# Side-chain preferences at a nanobody interface with an HNH nuclease domain

A tyrosine in a loop, followed directly by two acidic residues, is the landmark of the site considered here, which also takes in a helix and nearby strands and loops. The target is an HNH nuclease domain-containing protein, possibly represented by only one domain, and the binder is a 118-residue nanobody.

Target sequence: MEIWRVVTSNNNYLVSNLGKIRHKKKKKALVPVYDKDGYQTVKLYRNGKYKTVKVHRIVAFEFCKGYDETKEVDHINRIRNDNRAVNLQWLTHAQNNARKAEHGK

Starting nanobody: QVQLQESGGGLVQAGGSLRLSCAASGSIDNILGAGWYRQAPGKEREFVAAIIGYRNTNYADSVKGRFTISRDNAKNTVYLQMNSLKPEDTAVYYCAVRVDIDTPRSYWGQGTQVTVSS

Folding the sequences together gives this model.
Amino acid sequence: MEIWRVVTSNNNYLVSNLGKIRHKKKKKALVPVYDKDGYQTVKLYRNGKYKTVKVHRIVAFEFCKGYDETKEVDHINRIRNDNRAVNLQWLTHAQNNARKAEHGK
Amino acid sequence: QVQLQESGGGLVQAGGSLRLSCAASGSIDNILGAGWYRQAPGKEREFVAAIIGYRNTNYADSVKGRFTISRDNAKNTVYLQMNSLKPEDTAVYYCAVRVDIDTPRSYWGQGTQVTVSS
């Protein structure tokens, strides 16, 4: 079931556990743009300007347990545009490096 | 620019309690997330507790049930309530605050000493 939460860093927007983002006052979700590394991004408006943010980070901050400052967001299935909360996890830098080494990246 | 000031450290007997505070000042609209980290002499810095938003908390296993992280957004302040303190909790405690989604925009305090005597 899709669950929506207020984006803590920008309270004009909502984010779903399925990786969708929309403005509070609009029904339609934002259409993300891919960055050069294959991550989905959206532009969020605040204080008179737009800021590009990565979708998986927004989802992880709102839905994924285990955050601390030393951790990074990882896509469990390694598909960078699969931003469902169940596919995201917080990993330490060492854990993330170990996963990269296993796959030769 | 964000500056952090930790306070509330000191000397306490085993079994006692302390409350650490981390006050954020400067160009800050909201705290996205915050955490407490500690470093004992001769050891690497380790994670203690973190909070995202108001209720998404995470604790190191060694402090679960004894420490509680919380925040007061009106004061831009993050707290660590430390109960049932042990000599092993002796360390310099640092707060870290994230005001942006993207890493590495976290700010770190200078640390406050906590000493737990047996």

Every structure and effect described is a prediction; none rests on binding measurements. Residues are numbered sequentially along each chain rather than by an antibody scheme. Each trial alters the template, meaning the best design so far, and is judged against it.

## 1. A50I

In CDR2 of the binder, A50 rests against the target's Y67 and D68. The A50I mutant is predicted to bind far less avidly than the template. It has no reliable pose, which suggests that the space beside this target loop cannot accommodate a bulky, branched side chain.

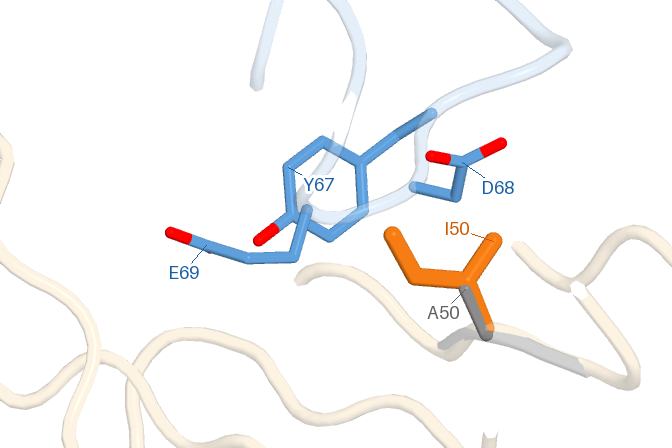
A50I near target Y67, D68 and E69, with the variant laid onto the earlier pose; the old side chain is gray, the new one orange and target residues blue. In every panel, a dashed line is a polar contact in that particular model; the text follows the consensus of the predictions, so the two can differ.

## 2. I31T and A50L

The binder's I31, in CDR1, only grazes target T8, while A50 lies against the target's Y67 and D68. Together, I31T and A50L make the binder worse in predicted binding. Its placement is uncertain. Crowding at position 50 would agree with the previous trial, although the threonine may share the blame.

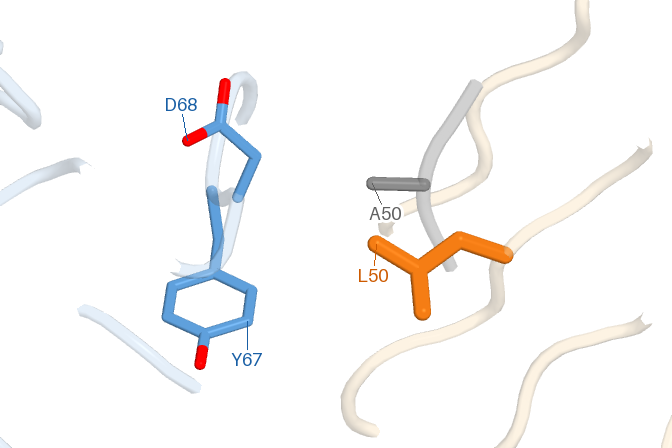
A50L beside target Y67 and D68.

## 3. L32Y

The binder's L32, in CDR1, contacts target T8 and F61. The L32Y substitution leaves computed affinity about the same and is not retained. Tyrosine keeps these contacts, reaches target S9 and hydrogen-bonds to target E62. Losses elsewhere may offset this: binder R98 gives up its hydrogen bond to target Y67, and binder I101 leaves target S9.

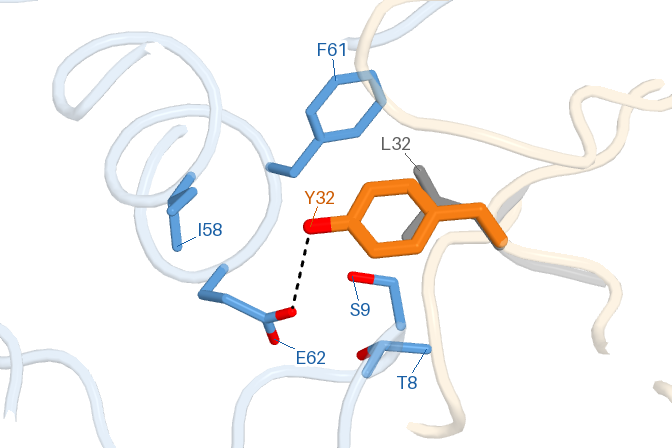
L32Y among target T8, S9, I58, F61 and E62.

## 4. D100S

In CDR3, the binder's D100 forms a salt bridge with target K51. With D100S introduced, modelled affinity holds roughly steady, and the template is unchanged. Serine makes no persistent contact, and the backbone hydrogen bond from binder I101 to target R57 also disappears. The salt bridge seems dispensable, perhaps because water competes effectively for both charges.

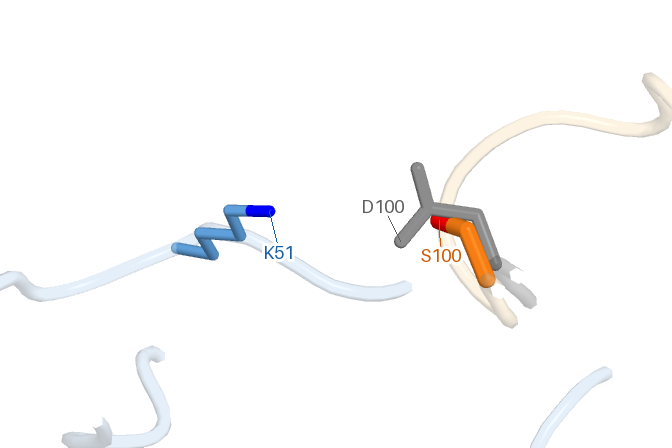
D100S beside target K51.

## 5. R98S

The binder's R98, in CDR3, lies against target F61, hydrogen-bonds to Y67 and forms a salt bridge with E69, despite the target's positive R57 nearby. The R98S mutant is expected to bind much less avidly than the template. No dependable pose emerges. Serine is short and uncharged, so it probably cannot link the target's helix and acidic loop as arginine does.

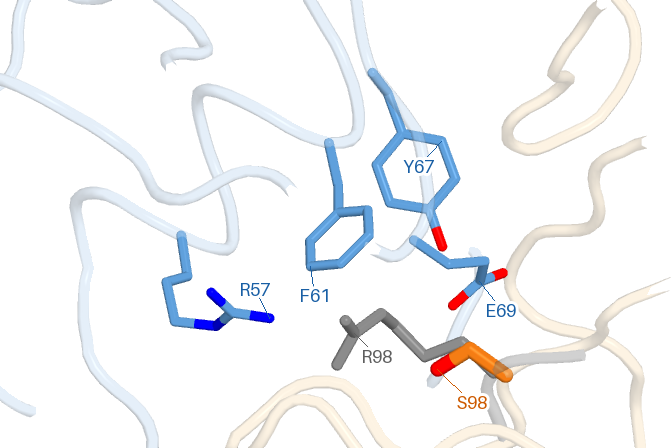
R98S among target R57, F61, Y67 and E69.

## 6. N30R

In CDR1, the binder's N30 hydrogen-bonds to the backbone of target T8. N30R improves predicted binding, and the variant becomes the template. Arginine preserves that bond but approaches the like charge of target R46. Binder L32 gains contact with target S9, and binder D102 replaces I101 as the backbone hydrogen-bond partner of target R57. These small rearrangements do not clearly explain the gain.

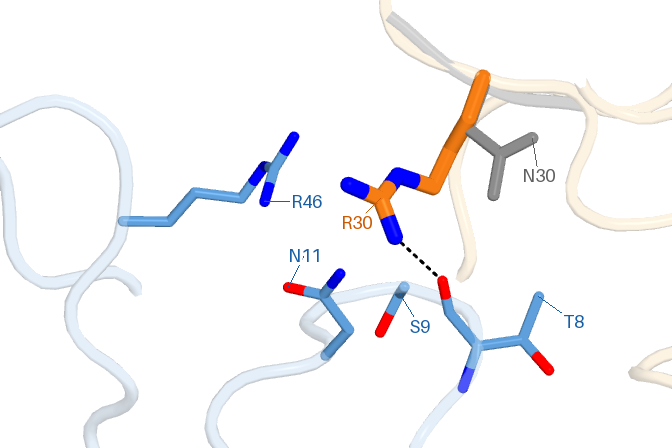
N30R near target T8, S9, N11 and R46.

## 7. L32E and I52R

The binder's L32 now touches target T8 and S9, while I52, in CDR2, sits against the target's aromatic F61, Y67 and W90. Combining L32E with I52R lowers computed affinity sharply. The binder cannot be placed with confidence. Both substitutions put a charge where a hydrocarbon meets the target, plausibly at a cost in lost hydration, but their effects cannot be separated.

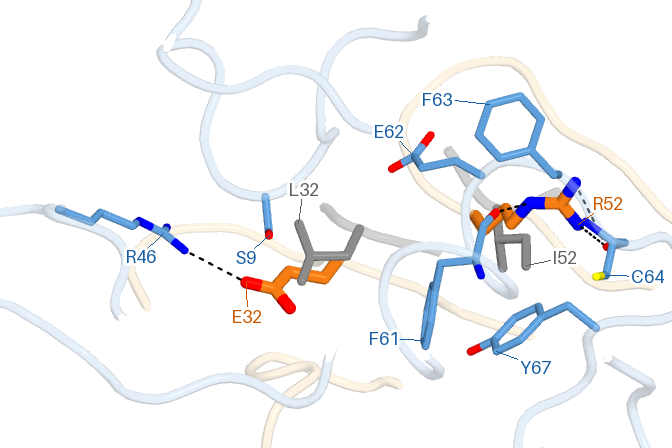
I52R and L32E with target S9, R46, F61, E62, F63, C64 and Y67.

## 8. G33D and G53S

The binder's G33, in CDR1, has no lasting target contact, and G53, in CDR2, brushes target T8, F61 and E62. With G33D and G53S introduced, predicted affinity falls steeply. No trustworthy pose remains. Glycine permits close approach and unusual backbone angles, so either replacement might crowd the interface or distort its loop.

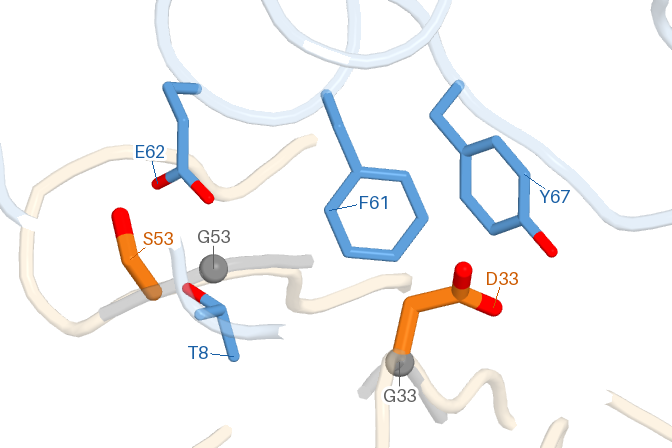
G33D and G53S near target T8, F61, E62 and Y67, with the variant laid onto the earlier pose.

## 9. Y54V and N56D

In CDR2, the binder's Y54 leans on target T8, and N56 hydrogen-bonds to the backbone of target F61 and C64. The mutant carrying Y54V and N56D should, by prediction, bind far less avidly than the template. Its pose is unresolved. Aspartate cannot donate hydrogen bonds as asparagine does and may be repelled by target E62, though removing the tyrosine ring could also matter.

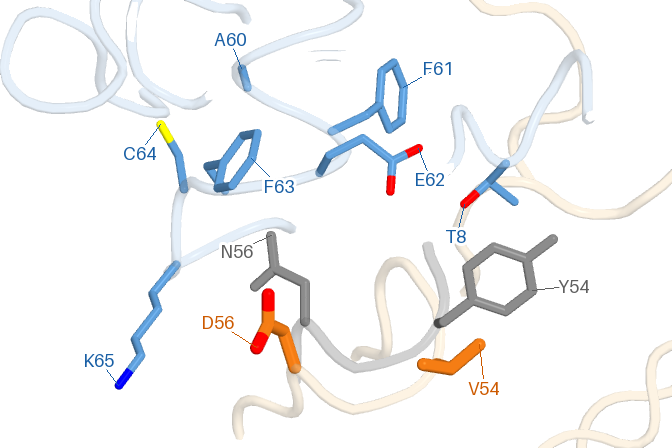
N56D and Y54V near target T8 and the stretch from A60 to K65.

## 10. G33A

The binder's G33 makes no consistent contact with the target. G33A makes the binder better in modelled binding and is carried forward. The added methyl group meets target Y67, probably filling a small gap without introducing a charge. In CDR3, binder I101 regains its backbone hydrogen bond to target R57, and binder D102 instead bonds to the backbone of target K54. Binder I52 loses contact with target W90.

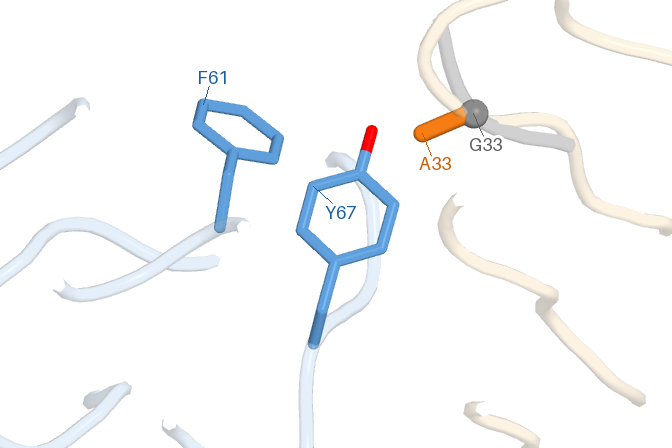
G33A beside target F61 and Y67.

## 11. P104N

The binder's P104, in CDR3, does not regularly touch the target. P104N lowers predicted affinity. Asparagine does hydrogen-bond to target R57 and contact target E72, but binder R98 leaves target F61, and binder D102 loses its contacts with target V53 and K54. Proline restricts the backbone and may therefore hold the loop in a shape that serves its neighbours.

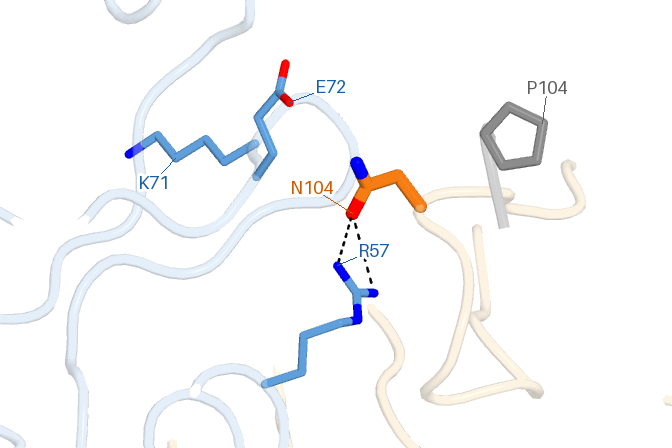
P104N near target R57, K71 and E72, with the old binder laid onto the new pose.

## 12. I52M

The binder's I52 now nestles against target F61 and Y67. With I52M introduced, computed affinity drops markedly. Methionine keeps both contacts and extends to target W90, yet binder I101 loses its contact with target S9 and its backbone hydrogen bond to target R57. The longer, more flexible side chain may disturb how the binder sits, so greater reach need not mean a better fit.

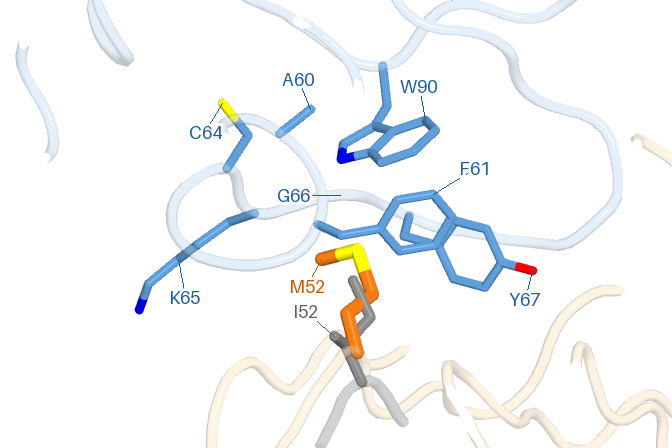
I52M among target A60, F61, C64, K65, G66, Y67 and W90.

## 13. I52L

This trial replaces the same binder isoleucine, against target F61 and Y67, with its isomer. The I52L mutant is predicted to bind less avidly than the template. Leucine touches the same rings, so the contacts do not account for the loss. Together with the methionine result, this suggests that isoleucine's shape, branched next to the backbone, matters beyond its hydrophobicity.

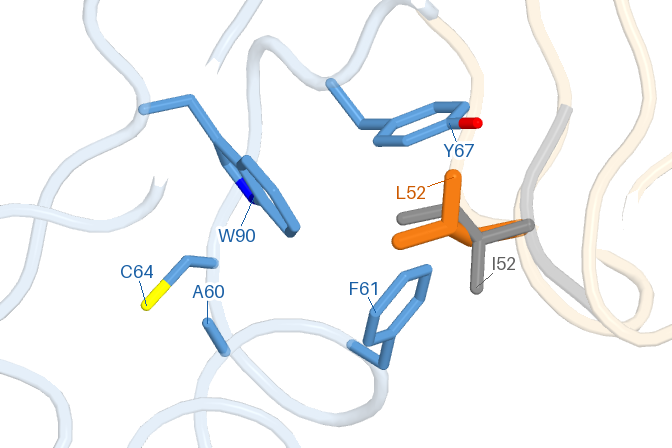
I52L among target A60, F61, C64, Y67 and W90.

## 14. N56R and V99L

The binder's N56 hydrogen-bonds to the backbone of target C64, while V99, in CDR3, skims target S9 and R46. N56R and V99L together improve expected binding, and both enter the template. Arginine lies along target E62, forms a salt bridge with it and hydrogen-bonds to target T8, whereas leucine only grazes target S9. The new charge pair is the likelier cause, although neither substitution is tested alone.

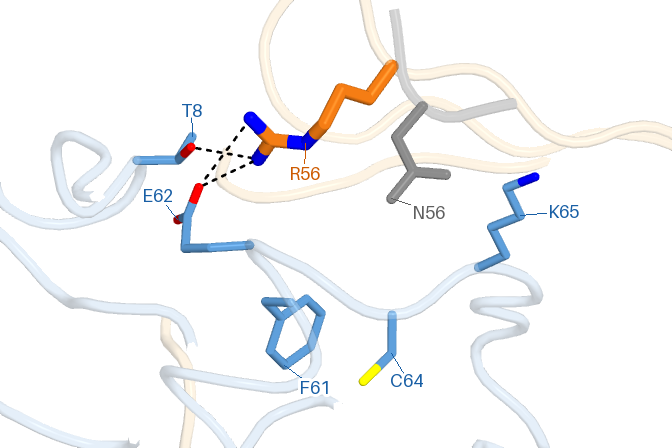
N56R among target T8, F61, E62, C64 and K65.

## 15. I52P and G53D

The binder's I52 contacts target F61 and Y67, and its neighbour G53 lightly touches target T8. Pairing I52P with G53D greatly lowers predicted affinity. Proline still meets both rings, but aspartate finds no stable partner. Binder R56 loses its salt bridge with target E62, and binder R98 leaves target F61. Either substitution could reshape CDR2 enough to cause this.

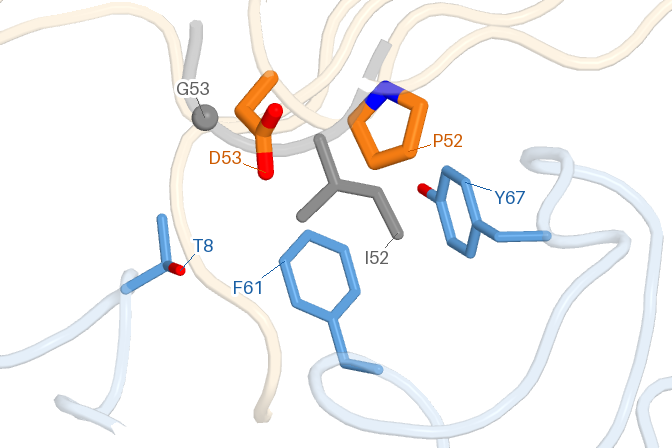
I52P and G53D near target T8, F61 and Y67.

## 16. A34N

The binder's A34, in CDR1, makes only marginal contact with target Y67. With A34N introduced, modelled affinity stays about level, and alanine is kept. Asparagine forms no lasting contact, which suggests that this position contributes little directly to the interface.

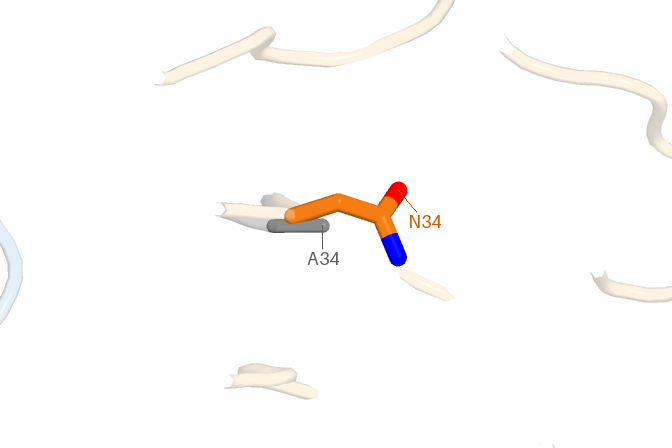
A34N, with no target residue close enough to be drawn.

## 17. L99R

The binder's L99 just reaches target S9. The L99R mutant is expected to bind about as well as the template, which stays as it is. Arginine does not steadily engage the target. Tolerance of such different chemistry suggests an exposed position and supports, without proving, the view that N56R drives the gain in trial 14.

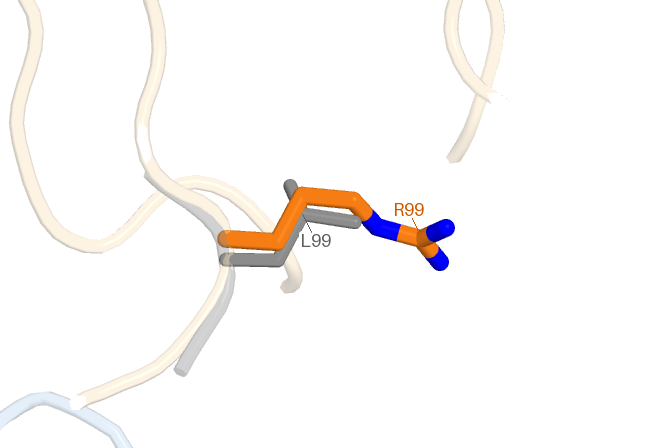
L99R, with no target residue close enough to be drawn.

## 18. L32M

The binder's L32 lies against target T8, S9 and F61. L32M makes little difference to predicted binding and is not adopted. Methionine keeps the same partners, while binder R30 and I52 gain contacts with target R46 and T8, respectively. As with tyrosine earlier, this patch appears to accept a different large, uncharged side chain.

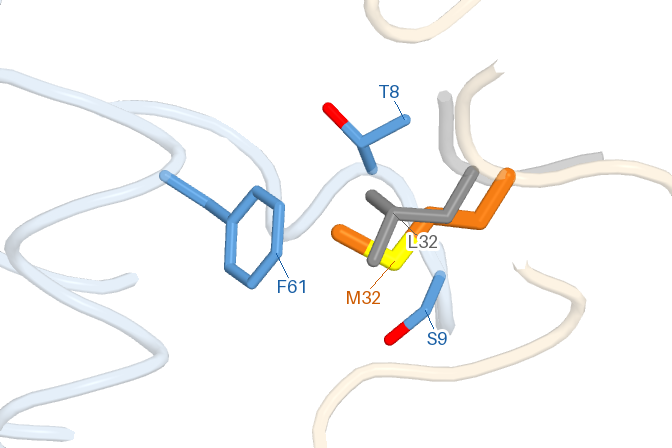
L32M among target T8, S9 and F61.

## 19. A50K

The binder's A50 sits against target Y67. A50K lowers computed affinity substantially. Lysine forms salt bridges with target D68 and E69, but the pose shifts: binder D29 loses its hydrogen bond to target N47, and binder L32 leaves target S9. As with isoleucine and leucine, size is the probable obstacle, and complementary charge does not make up for it.

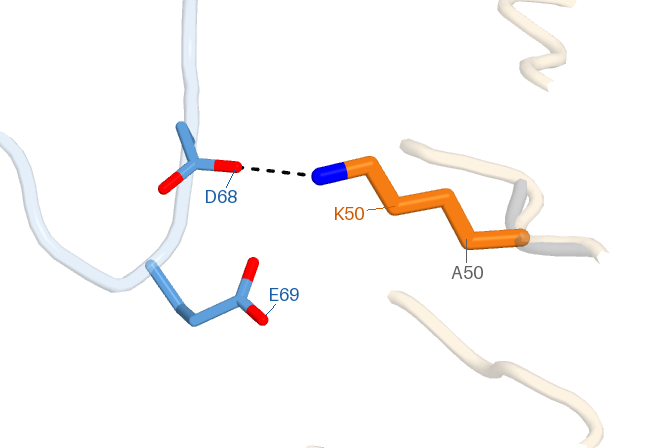
A50K near target D68 and E69, with the old binder laid onto the new pose.

## The resulting design

The best design is the template established in trial 14, carrying N30R, G33A, N56R and V99L. It is predicted to bind far better than the starting nanobody, and its interface is modelled with confidence.

Final nanobody: QVQLQESGGGLVQAGGSLRLSCAASGSIDRILAAGWYRQAPGKEREFVAAIIGYRRTNYADSVKGRFTISRDNAKNTVYLQMNSLKPEDTAVYYCAVRLDIDTPRSYWGQGTQVTVSS

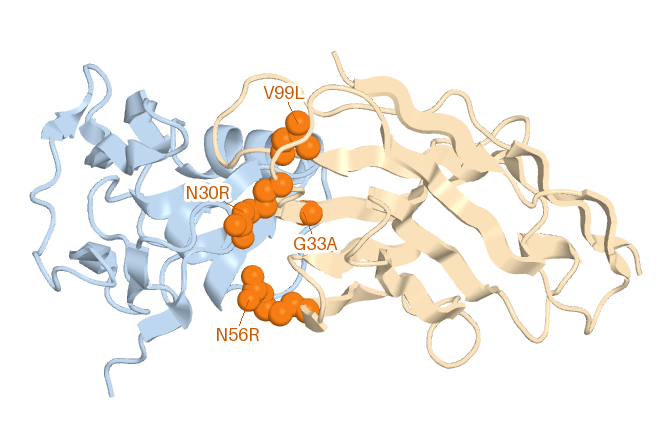
The final complex, with the target pale blue, the binder pale orange and side chains that differ from the start shown as orange spheres.

## What the target wants from a binder

The predictions favor a close fit around the target's F61 and Y67. Binder position 52 prefers isoleucine even to leucine or methionine, and positions 33 and 50 do best with alanine among the residues tried. Position 32 accepts leucine, methionine or tyrosine. Binder I101, never varied, covers the adjoining target surface of S9, V53, R57, I58 and F61.

Around this core, the predictions favor long, positive side chains that reach the target's glutamates: binder R98 for E69 and, less certainly, R56 for E62. Arginine is also preferred to asparagine at binder position 30, for unclear reasons. The untested framework residues Y37, F47 and W108 of the binder rest against the target's loop from D68 to T70. Binder positions 34, 99 and 100 tolerate the changes tried.

The predictions disfavor enlarging binder position 50, shortening R98 to serine and replacing P104 with asparagine. Acidic residues at binder positions 32, 33, 53 and 56, and any replacement of G53, also warrant caution, though these appear only in paired substitutions. On this target, an added hydrogen bond or salt bridge seems to help only when the surrounding fit is preserved.